Side-chain replacements in a minibinder against an N-acetyltransferase domain protein

The starting design is a helical minibinder of 63 residues that rests mainly on its second and third helices. Its target is an N-acetyltransferase domain-containing protein from a marine sediment metagenome, and the sequence shown may be just one domain of it. All structures and changes in binding described here are predicted, not measured.

Target sequence: MRPTKTIYRFLEDKDRDQITKLWNATDIPKFPTSYPEIVAERDGEIIGFLAIHHNQECVLVEPMLCQGRATYWGLWHALEAIFKSIGVTNYSFRLEPHRVAHERLANSRVKKGELRSLGYYKGYMWYERAVA

Starting design: SREELKERLAKKLMERLGESEDQAWDWADMVMENPGEGKSYLKDILIDEGAIKKDILDILEEI

Here is the predicted structure of the unmutated complex.
């Protein structure tokens, strides 16, 4: 019997306790100013989330946390479907220095033209994604 | 069949990459639903791990 599918949906108030628990399990000391907007849920359990920060300069996707590589891709895919539907054509994200595997994947995507590297800035490697 | 292909892919992801059953089936579903981007992303993961998984690549060629 195959497992239940992961659902990608907007945040609901009931999710907040689980999101806090997931965040507190990281080594990041402060919850960011942007609260999660999209969650990945499986059998009532939140297994990932992402937040979108809008400022005068850009649409920034941060923070993002998830419990697996399929959920990682699923969150980005769900995000881009939403952006396409509301007319957002471009967004940015950044990677902390210790995320070597994520950086290698992002750089592979830069080589394929899927991302543009914006370089190192304020302690992060920054990337830009055009939503087709 | 498409379900048979998904099951084959999920099983290999569990065996070769150590993916949990939930993650492996989610991944197989997403590759089948979005073959272009899904295959590309999975191939990037395989390259990053420094090993060629021919059995996985053969399944991807059927999709």
């Amino acid at each position: 019997m195959r497992p239940t599918k992961t659902i990608y949906r907007f945040l609901e108030d009931k999710d907040r306790d689980q999101i806090t628990k997931l965040w507190n399990a990281t080594d990041i000391p402060k919850f960011p100013t942007s609260y999660p907007e999209i969650v990945a849920e499986r059998d009532g359990e939140i297994i990932g989330f992402l937040a979108i920060h809008h400022n005068q300069e850009c649409v920034l996707v941060e923070p993002m946390l998830c419990q697996g590589r399929a959920t990682y891709w699923g969150l980005w895919h769900a995000l881009e479907a939403i952006f396409k539907s509301i007319g957002v054509t471009n967004y940015s994200f950044r990677l902390e220095p210790h995320r070597v595997a994520h950086e290698r994947l992002a750089n592979s995507r830069v080589k394929k033209g899927e991302l543009r590297s914006l370089g190192y800035y304020k302690g992060y490697m920054w990337y830009e994604r055009a939503v087709a | 069949s498409r379900e048979e292909l998904k099951e084959r892919l999920a099983k290999k992801l569990m065996e070769r990459l150590g993916e949990s059953e939930d993650q492996a089936w989610d991944w197989a579903d997403m590759v089948m639903e979005n073959p272009g981007e899904g295959k590309s992303y999975l191939k990037d993961i395989l390259i990053d791990e420094g090993a060629i998984k021919k059995d996985i690549l053969d399944i991807l060629e059927e999709i």

The binder's second helix runs past the target's N-terminal residues R2, P3, K5 and T6, and its Q23 hydrogen bonds to the target's backbone from R69 to T71. The third helix faces the target's W73, R104 and K112. This surface is rich in positive charge, which the binder meets with acidic side chains. Each variant is built on the best design so far, called the reference, and compared with it. Replacement positions always belong to the binder.

The first variant makes the replacement S to Y at position 40, and the predicted verdict is a loss. S40, on the third helix, hydrogen bonds to the target's K112. Tyrosine leans against that lysine instead and the pose shifts, costing the binder D26's bond to the target's T6 backbone and N34's packing against the target's W73. The ring may be too bulky here. The starting design remains the reference.

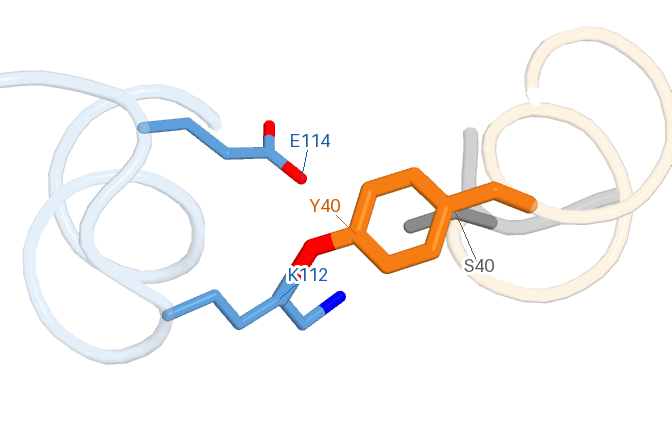
S to Y at position 40 near the target's K112 and E114, with the old side chain gray, the new one orange and target residues blue. Dashes in these pictures mark polar contacts in a single prediction; only those that persist from model to model count as bonds in the text.

For E to M at position 37, the call is that predicted binding stays flat. This third-helix glutamate only grazes the target's W73, H77 and R129, and methionine grazes H77 alone. The binder's N34 comes off the target's W73 at no evident cost. The replacement is not kept.

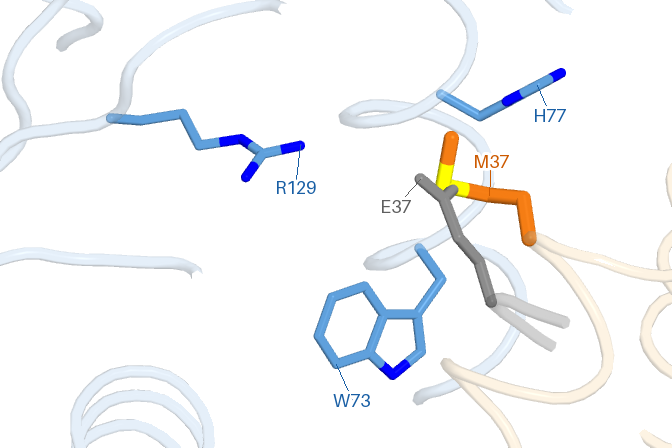
E to M at position 37, with the target's W73, H77 and R129.

On the prediction, D to Q at position 22 together with D to Q at position 26 would make binding much weaker. In the reference's second helix, D22 forms a salt bridge with the target's R42, while D26 hydrogen bonds to both the side chain and backbone of the target's T6. The variant has no reliable pose, so its contacts cannot be read. Removing two negative charges that face a basic surface is a plausible cause, but the blame cannot be divided. Both replacements are dropped.

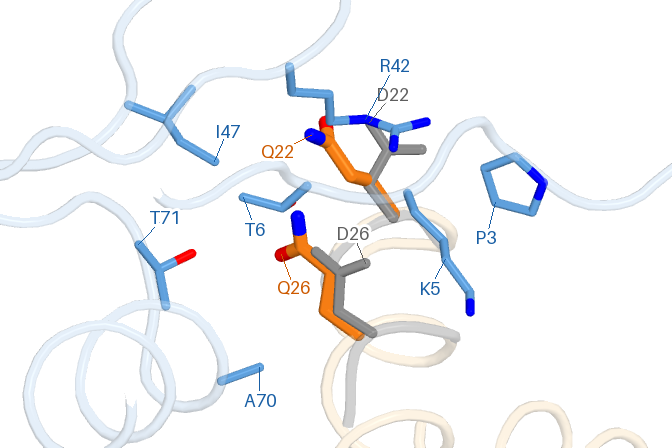
D to Q at positions 22 and 26, laid onto the reference pose, with target residues including K5, T6, R42 and T71.

What D to Y at position 22 and M to W at position 30 produce together is weaker predicted binding. Tyrosine cannot supply D22's negative charge to the target's R42, and tryptophan is far bulkier than M30, which lies against the target's A70 and W73. The placement is again uncertain, and either replacement could be responsible. Neither is kept.

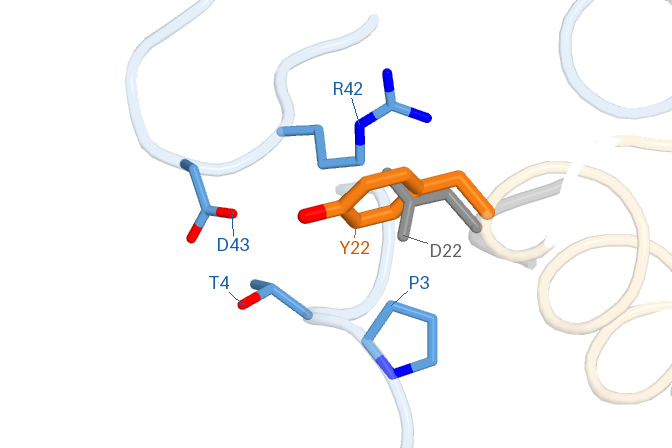
D to Y at position 22, with the target's P3, T4, R42 and D43.

The modeled complex suggests that E to L at position 37 leaves binding about where the reference has it. Like methionine, leucine merely brushes the target's H77, while the binder's N34 loses its packing on the target's W73 and its hydrogen bond to H77. A hydrophobic side chain seems to find little to cover here, and the glutamate stays.

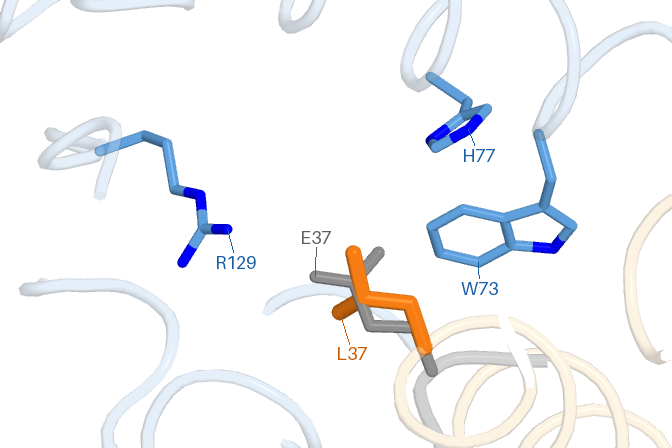
E to L at position 37, beside the target's W73, H77 and R129.

With Y to M at position 41, the predicted verdict is neutral. Methionine lies against the target's W73 from the third helix, as tyrosine does, although the binder's N34 slips off that ring. The contact apparently does not need an aromatic partner. The reference is unchanged.

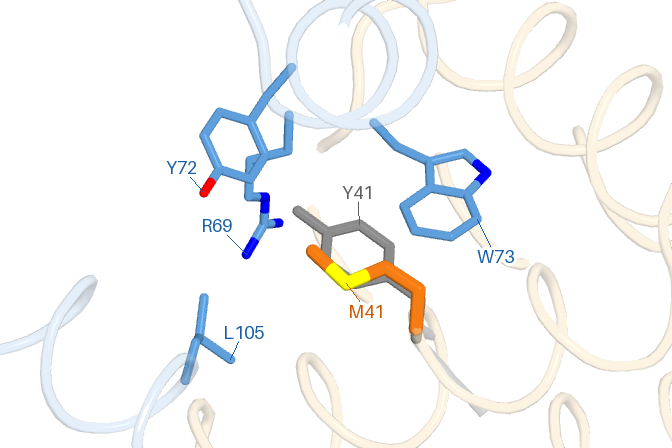
Y to M at position 41, with the target's R69, Y72, W73 and L105.

The call for D to V at position 26 is that predicted binding falls sharply. Valine's side chain cannot make the aspartate's hydrogen bonds to the target's T6, and the complex settles into no dependable arrangement. Since this replacement comes alone, it shows that losing D26 can be enough for a large drop. With the earlier glutamine variant, it suggests a need for a short, charged hydrogen-bond acceptor. D26 stays.

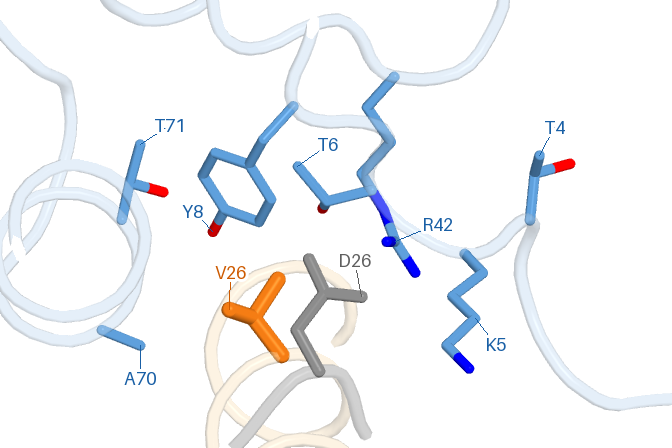
D to V at position 26, with target residues including K5, T6, Y8 and T71.

As predicted here, E to A at position 19 would make binding much weaker. E19 reaches from the loop between the first two helices to form a salt bridge with the target's R69. Alanine has neither the charge nor the reach, and the variant cannot be placed with confidence. That ion pair may help anchor the binder, and E19 is retained.

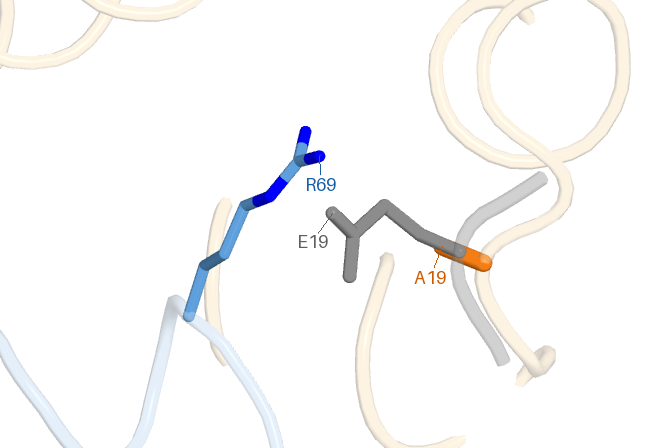
E to A at position 19, with the target's R69.

What Y to R at position 41 produces is tighter predicted binding. Arginine keeps the packing against the target's W73 and adds a salt bridge to its E114, despite coming close to the target's positive R109 and K112. The binder's Q23 and E37 gain hydrogen bonds to the target's Q67 backbone and H77 respectively, while its N34 stops packing on W73 and H77. Because methionine offers packing alone and gains nothing, the new charge pair is a likely contributor. This variant becomes the reference.

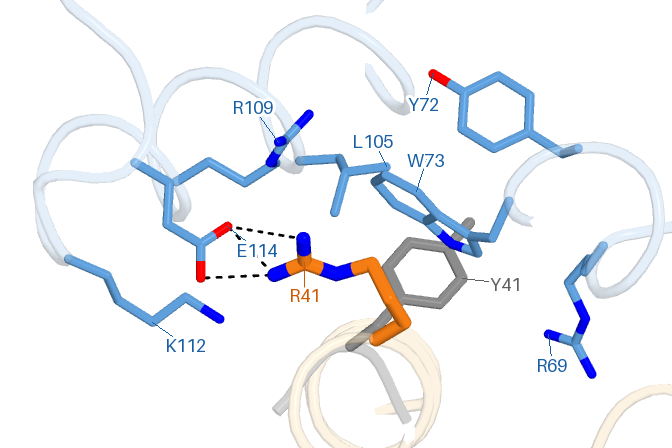
Y to R at position 41, with target residues including W73, R109, K112 and E114.

Modeling suggests that S to V at position 40 loosens binding relative to the new reference. Valine gives up the hydrogen bond to the target's K112 and only skims its E114. The binder also loses Q23's bond to the target's Q67 and D44's packing on the target's L105. As tyrosine fares poorly too, a small polar residue seems to suit this spot, and serine stays.

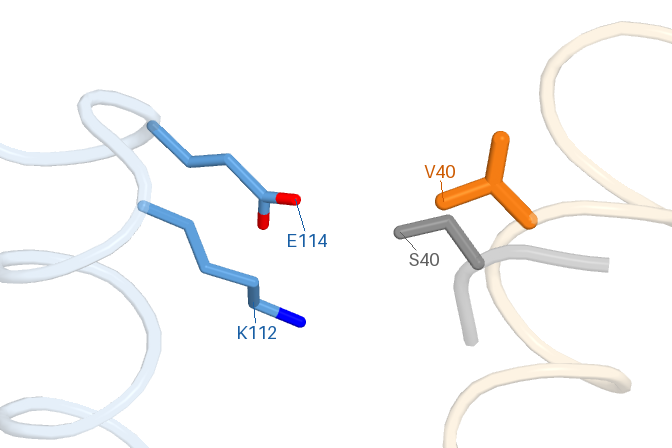
S to V at position 40, with the target's K112 and E114.

For E to D at position 19, the predicted verdict is a large loss. The shorter aspartate still pairs with the target's R69. Elsewhere the binder's E37 loses its bond to the target's H77, while N34 regains packing there and D44 bonds to the target's S108. These contacts do not account for so large a drop. Taken with alanine, the result suggests that glutamate's length matters as well as its charge. The replacement is discarded.

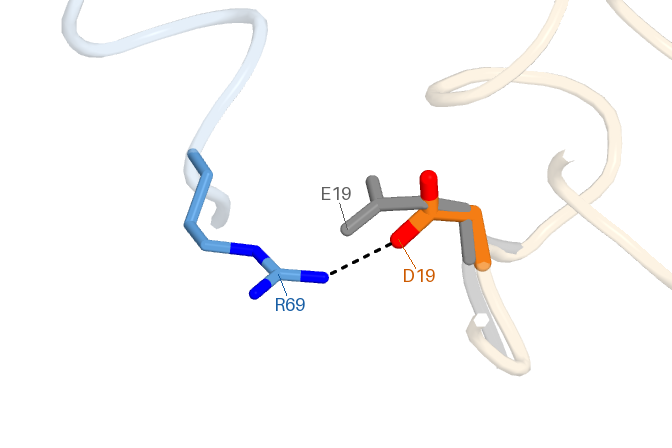
E to D at position 19, beside the target's R69.

The call on E to D at position 33 is that predicted binding holds level. Both acids form a salt bridge from the end of the second helix to the target's K5, whose flexible side chain can presumably follow the shorter one. The reference keeps E33.

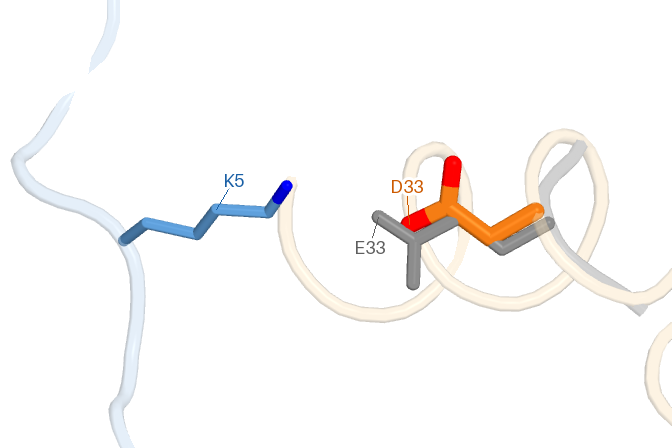
E to D at position 33, with the target's K5.

By the prediction, L to V at position 17 would make binding about the same. Leucine and valine both make only glancing contact from the first helix with the target's R69, so little is at stake at the interface. The replacement is not carried forward.

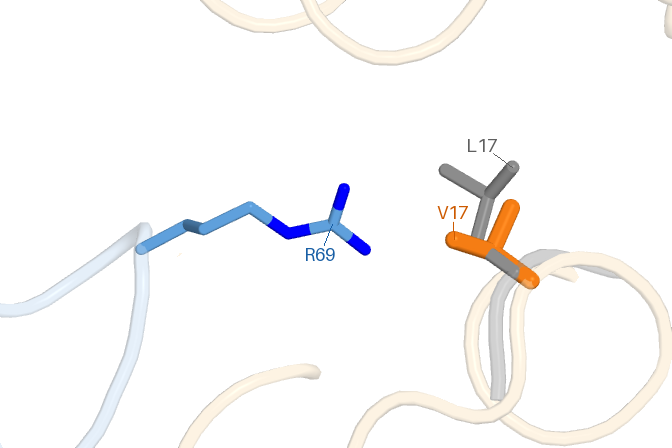
L to V at position 17, with the target's R69.

What W to Y at position 25 produces is weaker predicted binding. Both rings lie against the target's R2 and P3 from the second helix, so the contact partners do not explain the difference. Tryptophan's broader face may cover the arginine and proline better. W25 stays.

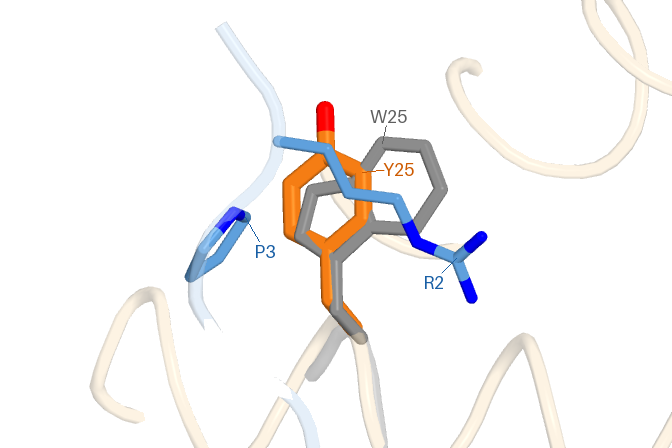
W to Y at position 25, with the target's R2 and P3.

The modeled complex suggests that M to F at position 30, combined with I to V at position 45, tightens binding. Where methionine touches the target's A70 and W73, phenylalanine lies against W73 and H77, and the binder's N34 and E37 also gain packing on H77. On the third helix, valine keeps isoleucine's contact with the target's R69. A ring meeting two aromatic side chains is an attractive explanation, but neither replacement is tested alone. Both enter the reference.

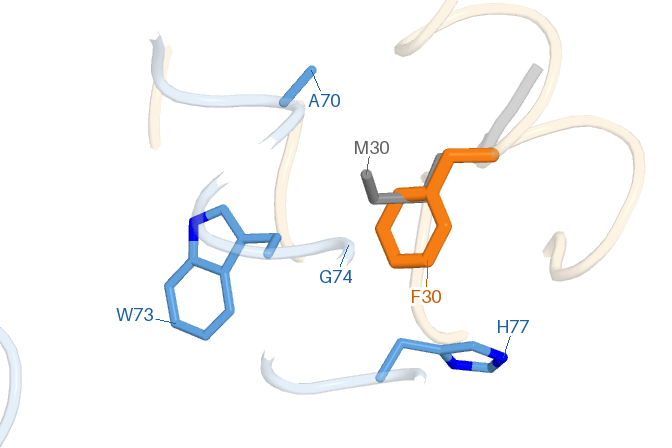
M to F at position 30, with the target's A70, W73, G74 and H77.

With I to E at position 47, the predicted verdict is a gain. Neither side chain makes lasting contact with the target from this third-helix position, so contacts offer no explanation. Extra negative charge may suit the basic target at a distance, or glutamate may suit the helix surface better. The replacement is kept.

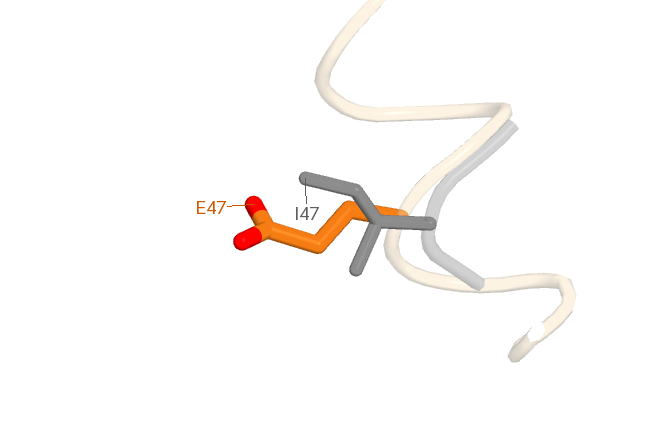
I to E at position 47, with no target residue near enough to be drawn.

That variant is the best design overall. It carries F30, R41, V45 and E47, has a confidently modeled interface, and is predicted to bind much more strongly than the starting design.

Final design: SREELKERLAKKLMERLGESEDQAWDWADFVMENPGEGKSRLKDVLEDEGAIKKDILDILEEI

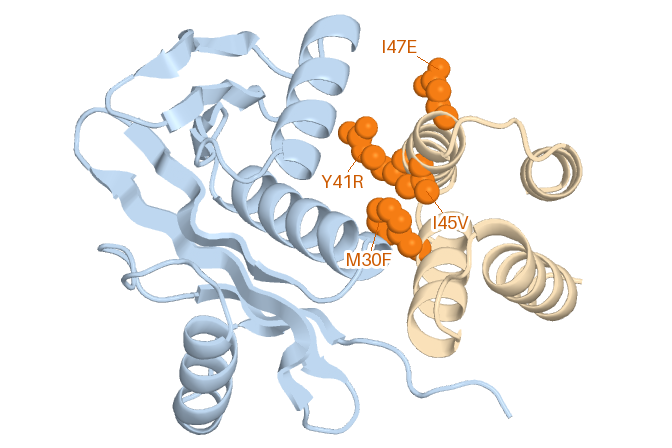
The final complex, with the target pale blue, the binder pale orange and side chains that differ from the start as orange spheres.

Against this target, the predictions favor an acidic binder with a few precisely placed side chains. The clearest needs are glutamate at position 19 for the target's R69, aspartate at 26 for its T6, and tryptophan at 25 over its R2 and P3. Arginine at 41 is favored, lying on the target's W73 and reaching E114, and so is phenylalanine at 30 beside W73 and H77, at least when paired with valine at 45. Glutamate at 47 helps without a steady contact. Serine is preferred at 40, although its bond to the target's K112 is not seen in the final model.

The binder's D22, Q23, D29, D44, D48 and E49 also hold polar contacts in the final complex, but none is tested on its own. Positions 17, 33 and 37 tolerate the replacements tried. The predictions argue against shortening or neutralizing E19, removing D26, shrinking the ring at 25, putting larger, less polar residues at 40, and combining tyrosine at 22 with tryptophan at 30.